# Shaping a minibinder for ribosomal protein uS11

The starting design is a helical minibinder of 87 residues, and the modelling cannot say with confidence how it sits on its target, the small ribosomal subunit protein uS11 of Flavobacterium psychrophilum. All structures and binding effects described here are computed, not measured.

Target sequence: MAKASTKKRKVIVESIGEAHISATFNNIIISLTNKKGEVVSWSSAGKMGFRGSKKNTPYAAQMAAEDCSKVAMEAGMKKVKVYVKGPGNGRESAIRSLHNAGIEVTEIIDVTPLPHNGCRPPKRRRV

Starting design: PISYEEYNEYNLGSLDGTREMMEMIAEDESEEDRERFHRLMDRFMEIMRRNLTERLIERFARLHRILTEESFEEFLRELERVLRRLQ

The predicted pose of the binder on its target:
């Protein structure tokens, strides 16, 4: 049964939010969130129709960033702190495209995970 | 209380979009982890569709943050932990 819905449960979009960019070797994914982490807008290379190796290109990142920025700006977002993860080719392009779309990037924080078991510095020792 | 469909529509597809984004991240993981993701996430989404609450929305947002800022392993672990409490 549909409740007498509290139609007031819209995600609150303040002028300052967060941008989460995951730039892997296989894809780039961008989400724009409020300070609570609730997604306001998102996009990805896959959502924009790129496939295979083309998903990790600067162009795919540009398209994804433009797509999600448009929605977020219409909802009132003006400034973001960027959390970027991963070594992918599109991370710089994604950040630049957010800026070019009109969102002020106030800070860029690299949250790429620390190496774990198999990610220690290369050991090319030969004995 | 608001239904999943009403919340999602009112918020520009945010719930569906978040789940889709998580699924796309999972595509890059091992077959075993992808299967685990789908099984656990389908249960979480079913719970949200059945009785969406502010607390569930907050937990979903936290899961997204863990996935984007930490590791897929941490995400799966937290998702499983949350489901255990809801079950």
């Amino acid at each position: 049964m549909a409740k007498a819905s509290t139609k007031k449960r819209k995600v609150i979009v303040e002028s300052i939010g967060e941008a989460h960019i995951s730039a892997t070797f296989n894809n780039i994914i961008i989400s724009l969130t409020n300070k609570k982490g609730e997604v306001v807008s998102w996009s990805s290379a896959g959502k924009m129709g790129f496939r295979g190796s083309k998903k990790n290109t600067p162009y795919a990142a540009q398209m994804a960033a433009e797509d999600c920025s448009k929605v977020a700006m219409e909802a009132g977002m003006k400034k973001v702190k960027v959390y970027v993860k991963g070594p992918g080719n599109g991370r710089e392009s994604a950040i630049r495209s957010l800026h070019n779309a009109g969102i002020e990037v106030t800070e860029i924080i690299d949250v790429t995970p620390l190496p774990h078991n198999g990610c220690r510095p290369p050991k090319r020792r030969r004995v | 209380p608001i239904s999943y469909e009403e919340y999602n529509e009112y918020n520009l597809g945010s719930l569906d979009g978040t789940r889709e984004m998580m699924e796309m991240i999972a595509e890059d993981e091992s077959e075993e982890d992808r299967e685990r993701f789908h099984r656990l996430m389908d249960r979480f989404m079913e719970i949200m569709r059945r009785n969406l609450t502010e607390r569930l929305i907050e937990r979903f947002a936290r899961l997204h943050r863990i996935l984007t800022e930490e590791s897929f392993e941490e995400f799966l672990r937290e998702l499983e932990r949350v489901l255990r409490r809801l079950q």

Each step edits the baseline, meaning the best design so far, and is compared with it. Target residues are always marked as such, and all others belong to the binder.

## Along the binder's first and third helices

Step 1. Tighter or looser binding after A61N?

Prediction: Looser. The edit replaces a small, helix-friendly alanine in helix 3 with a polar amide. Neither version has a reliable placement on the target, so contacts cannot explain the loss. The starting design remains the baseline.

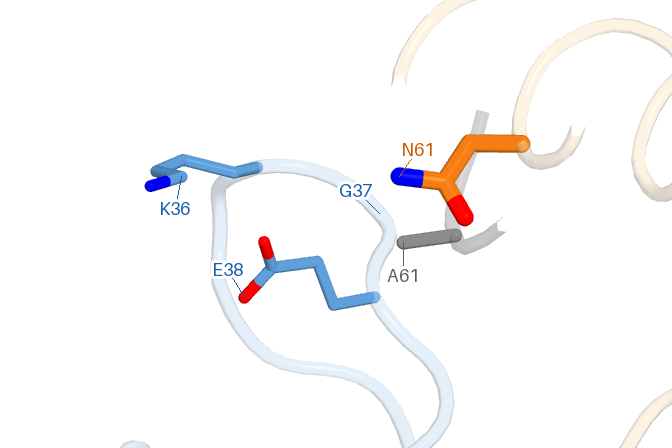
A61N is shown with target K36, G37 and E38, with the old side chain in gray, the new one in orange and the target's residues in blue. Here and below, any dashes link polar atoms that lie close in one sampled model; the text counts only contacts that most of the models share.

Step 2. Is the I2L+S14E+G17S variant a poorer binder than the baseline?

Prediction: Yes, a poorer binder. Position 2, in the opening loop, stays hydrophobic, while helix 1 gains a negative charge at 14 and a hydroxyl at 17. The binder's position is still uncertain, and no one edit can be blamed. All three are dropped.

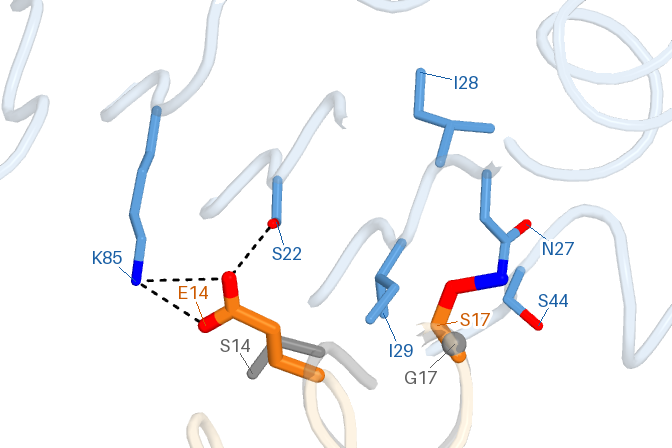
G17S and S14E appear with target S22, N27, I29, S44 and K85, with the old binder laid onto the new pose.

Step 3. Would the E20W variant bind the target better or worse than the baseline?

Prediction: Worse. An acidic side chain in helix 1 gives way to a large aromatic one. Tryptophan can bury a broad surface, but there is no dependable model of the complex to show what it meets here. E20 stays.

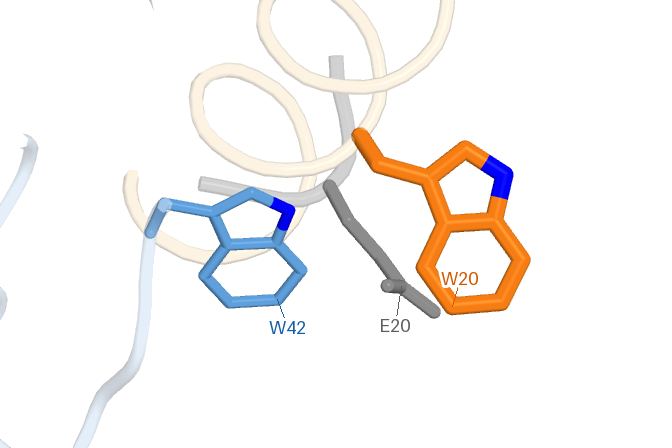
E20W is drawn with target W42.

Step 4. Does G17F+E27W+A61R improve recognition of the target?

Prediction: No, recognition worsens. Helix 1 takes on two bulky aromatics, and helix 3 a long, positively charged side chain. The binder still finds no convincing orientation, which leaves the cause open. The edits are discarded.

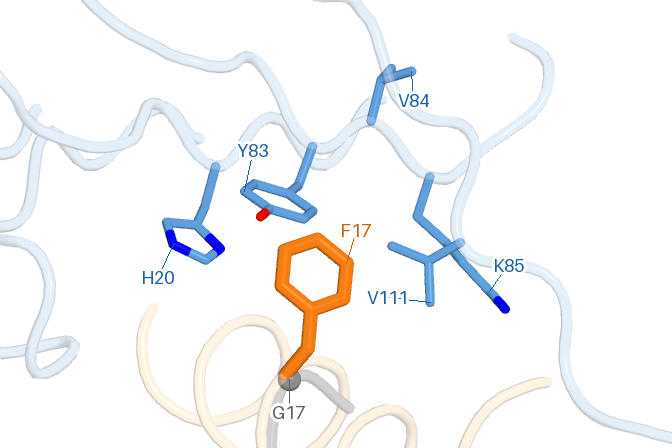
G17F is shown with target H20, Y83, V84, K85 and V111, with the old binder superimposed on the new pose.

## Binder position 68 and the first helix

Step 5. What is the verdict on Y10D+M21L+T68D?

Prediction: Detrimental. Aspartates replace a tyrosine in helix 1 and a threonine in helix 3, and the flexible methionine at 21 becomes a branched leucine. Aspartate tends to destabilize the middle of a helix, which may contribute, but no trustworthy contacts are available to interpret. The baseline is unchanged.

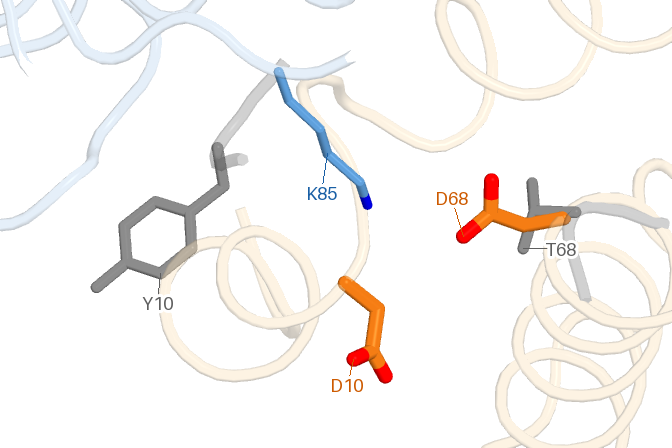
Y10D and T68D appear with target K85, with the old binder laid onto the new pose.

Step 6. Tighter or looser binding after I2Y+E6Y+M21Y?

Prediction: Looser. Tyrosine is common at protein interfaces, yet adding one to the opening loop and two to helix 1 leaves the binding geometry unresolved and the loss unexplained. The starting design is still the baseline.

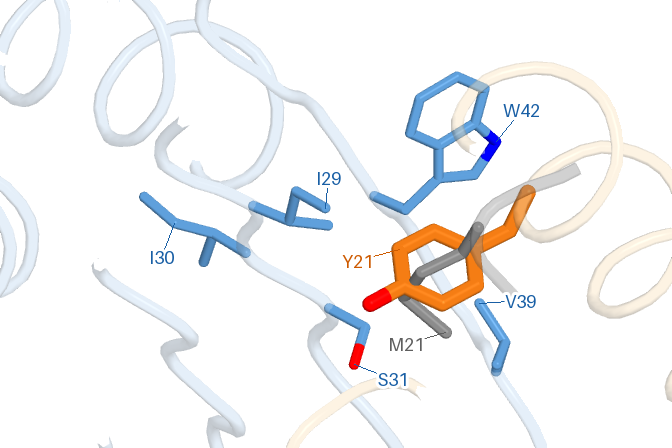
M21Y is drawn with target I29, I30, S31, V39 and W42.

Step 7. Is the S14Y+T68V+E69R variant a poorer binder than the baseline?

Prediction: No, it is a better binder. The design now takes up a defined position on the target's strands. In helix 1, Y14 rests against target V39. In helix 3, V68 packs against target H20, while R69 forms a salt bridge with target E18, lies against target H20 and Y83, and hydrogen-bonds to that tyrosine.

The charge reversal at 69 plausibly helps, since glutamate would repel target E18 where arginine attracts it. The other two edits supply nonpolar surface for packing. Their shares cannot be separated, and all three enter the new baseline.

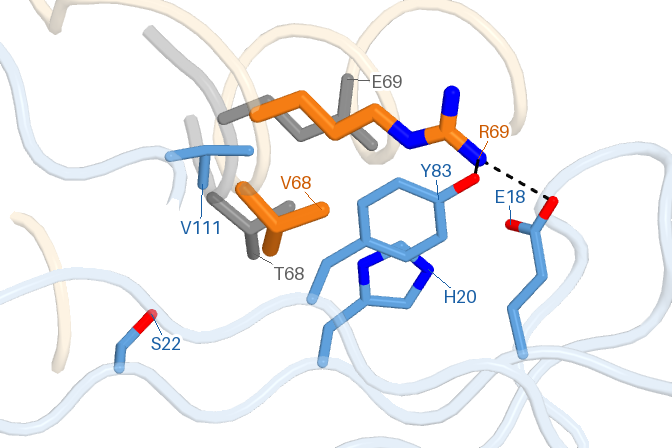
E69R and T68V are shown with target E18, H20, S22, Y83 and V111.

Step 8. Would the I25M+E58R+V68T variant bind better or worse than the baseline?

Prediction: Worse. In helix 1, I25 touches target S22 and I29, whereas methionine keeps only the latter. Position 58 in helix 3 has no lasting contact in either form. T68 still packs against target H20 and adds a hydrogen bond to it.

Elsewhere, I2 and Y4 pick up contacts near the target's amino terminus. However, Y14 leaves target V39, R65 loses its hydrogen bond to the backbone of target K35, and R69 loses its hydrogen bond to target Y83. The gains apparently fail to repay these losses, and the edits are dropped.

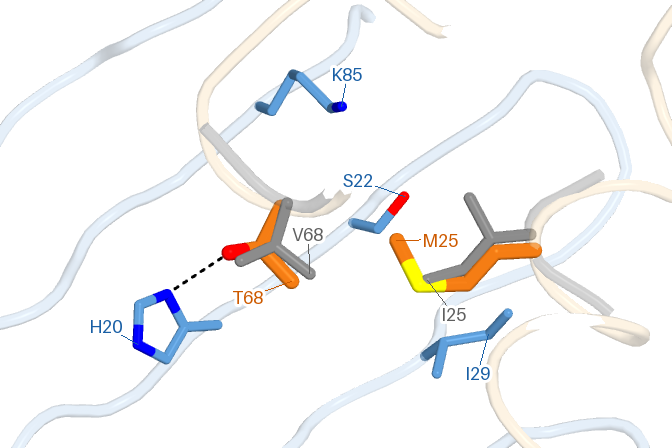
V68T and I25M appear with target H20, S22, I29 and K85.

## The binder's amino terminus and position 24

Step 9. Does P1Y improve recognition of the target?

Prediction: No, recognition is about the same. The proline at the tip of the opening loop has no persistent partner. Tyrosine lies against target S5 and R9, with a backbone hydrogen bond to the first and a further hydrogen bond to the second, and Y10 meets target V11. Chain ends are often mobile, so the cost of ordering them may cancel the benefit. P1 stays.

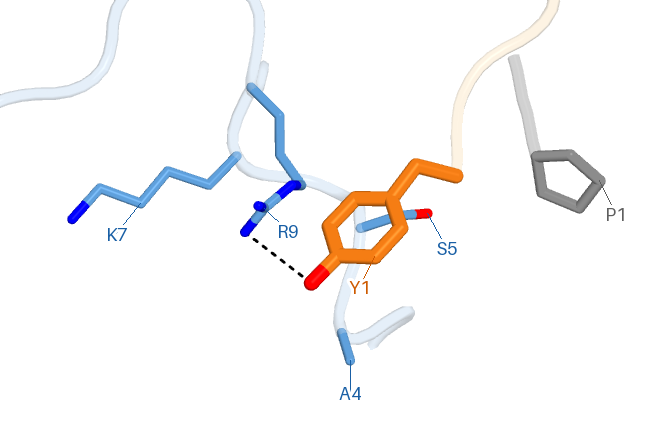
P1Y is drawn with target A4, S5, K7 and R9, with the old binder overlaid on the new pose.

Step 10. What is the verdict on M24W?

Prediction: Beneficial. Methionine at this helix 1 position packs against target I29 and W42. Tryptophan keeps both and extends to target G46, while nearby E27 gains a salt bridge with target K55. The broad ring probably covers more of this patch, where glycine's lack of a side chain allows a close approach. W24 joins the baseline.

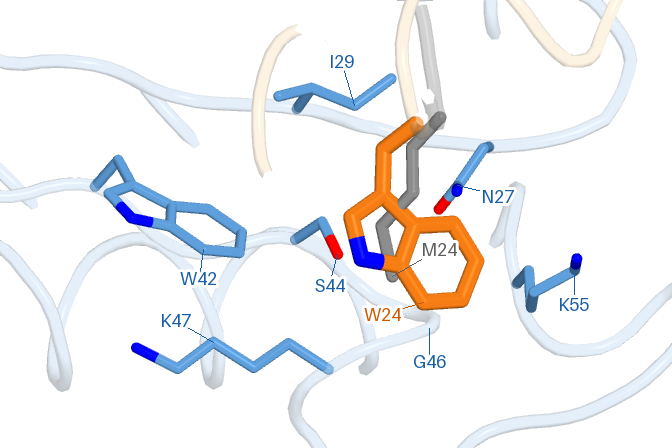
M24W is shown with target I29, W42, S44, G46 and K55.

## The helix faces and adjoining loops

Step 11. Tighter or looser binding after I57V+A61N+V68T?

Prediction: Looser. All three edits lie in helix 3. I57 only grazes target E38, and the shorter valine makes no stable contact. Position 61 trades packing against target G37 for a hydrogen bond to target E38, and T68 again adds a hydrogen bond to target H20. E9 and Y14 gain contacts, but H64 loses its hydrogen bond to target S31.

V68T also features in the weaker variant of step 8, suggesting that valine suits target H20 better despite threonine's extra bond, although neither step isolates it. The baseline stands.

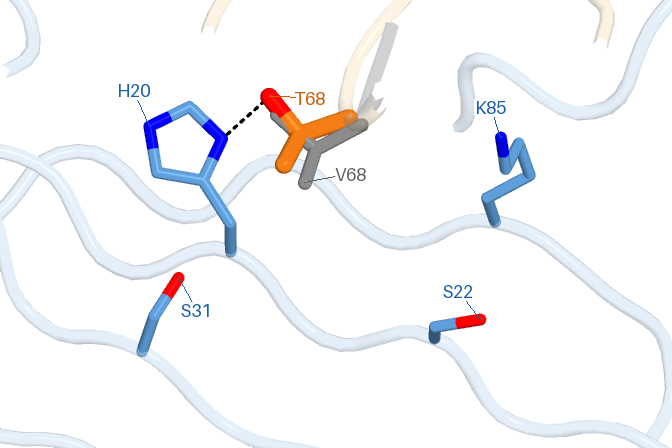
V68T appears with target H20, S22, S31 and K85.

Step 12. Is the G13E+W24E+A61N variant a poorer binder than the baseline?

Prediction: No, it is a better binder. E24 gives up tryptophan's packing against target W42 and G46, but still touches target I29 and hydrogen-bonds to target S44. Packing at 61 shifts from target G37 to target E38. Elsewhere, N11 engages target R9 and M21 reaches target S31, while E27 loses its salt bridge.

Position 13 holds no steady contact before or after, though replacing glycine may stiffen helix 1. Since A61N alone is unfavorable in step 1, it either depends on context or is carried by its companions. All three edits are kept.

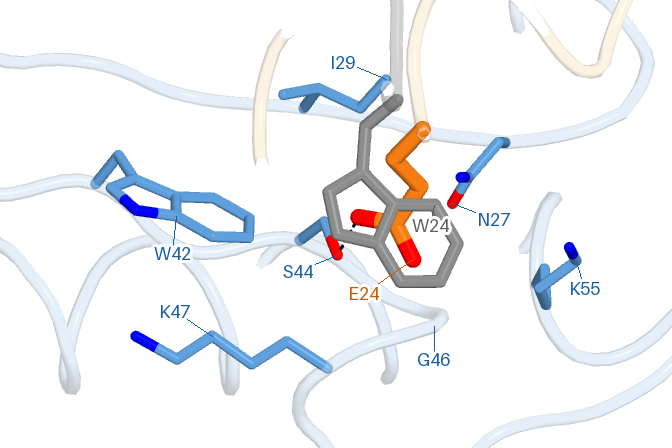
W24E is drawn with target N27, I29, W42, S44, G46 and K55.

Step 13. Would the G17S+T18V+S71T variant bind better or worse than the baseline?

Prediction: Far better. Each original residue merely brushes the target. In helix 1, S17 now hydrogen-bonds to target W42 through both backbone and side chain, and V18 turns a glancing contact with target V39 into hydrophobic packing. In the loop after helix 3, position 71 exchanges a faint touch on target K85 for packing against target P113.

I25 also regains target S22, E27 recovers its salt bridge with target K55, and D28 bonds to the backbone of target F25, although N11 stops packing against target R9. These modest substitutions seem to seat the whole binder more closely. All are carried forward with shared credit, and G17S is no guarantee by itself, as step 2 shows.

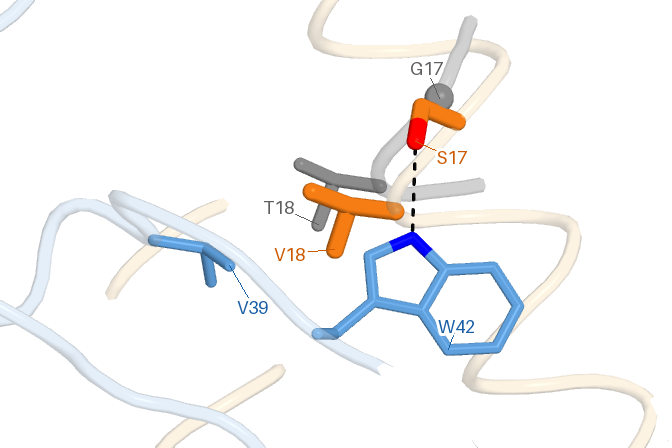
G17S and T18V are shown with target V39 and W42.

Step 14. Does M21V+D28T+V68D improve recognition of the target?

Prediction: No, recognition worsens sharply. In the baseline, M21 nestles against target I29, S31 and W42, and V68 against target H20. D28, in the loop after helix 1, hydrogen-bonds to target T24 and N26 and to the backbone of target F25 and N26.

The variant can no longer be placed with confidence. Valine may lack the reach needed at 21, threonine cannot reproduce a carboxylate's bonding at 28, and aspartate puts a charge into a packing site at 68. Any of these could contribute, and none of the edits is kept.

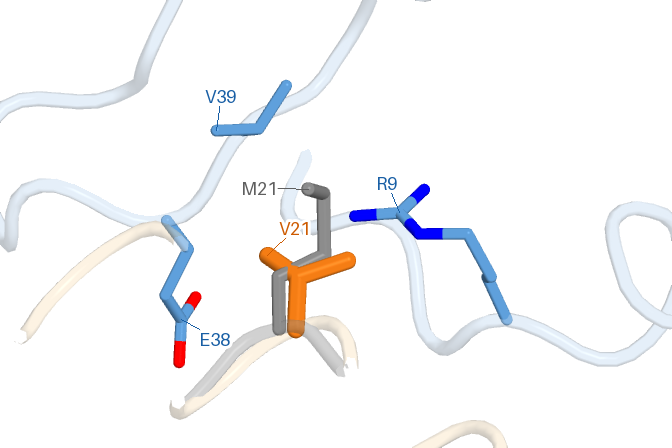
M21V appears with target R9, E38 and V39, with the old binder laid onto the new pose.

## The assembled interface

The best design comes from step 13 and carries G13E+S14Y+G17S+T18V+M24E+A61N+T68V+E69R+S71T. Its interface is modelled with confidence, and it is predicted to bind far better than the start.

Final design: PISYEEYNEYNLEYLDSVREMMEEIAEDESEEDRERFHRLMDRFMEIMRRNLTERLIERFNRLHRILVRETFEEFLRELERVLRRLQ

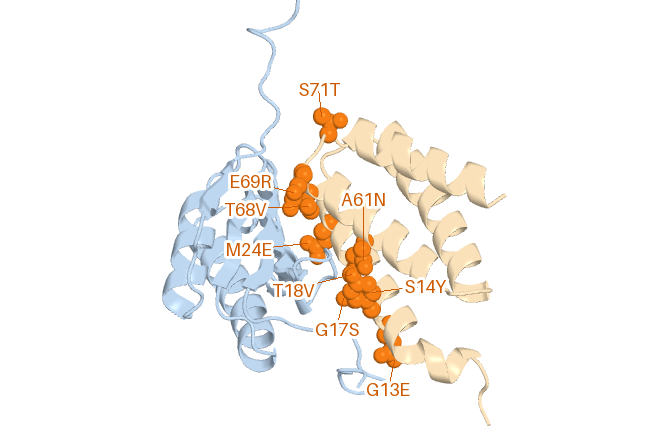
The whole final complex shows the target in pale blue, the binder in pale orange, and side chains that differ from the start as orange spheres.

## What this target wants from a binder

Along helix 1, the predictions favor an aromatic at 14 and a compact hydrophobe at 18 against target V39, a small hydrogen-bonding residue at 17 beside target W42, and methionine at 21 and isoleucine at 25 over target I29. Position 24 accommodates either tryptophan's packing or glutamate's hydrogen bonding. Acidic residues at 27 and 28 suit target K55 and the stretch from target T24 to N26, respectively.

Along helix 3, they favor histidine at 64 by target S31, valine at 68 against target H20, and arginines at 65 and 69 paired with target E18. Just beyond, threonine at 71 meets target P113.

The predictions argue against replacing M21 or putting threonine or aspartate at 68, though that evidence comes from combined edits. They give no reward for scattering aromatics over an unplaced binder or adding contacts at the chain's tip. They favor a close fit of both helices, with nonpolar packing supported by matched charges and hydrogen bonds.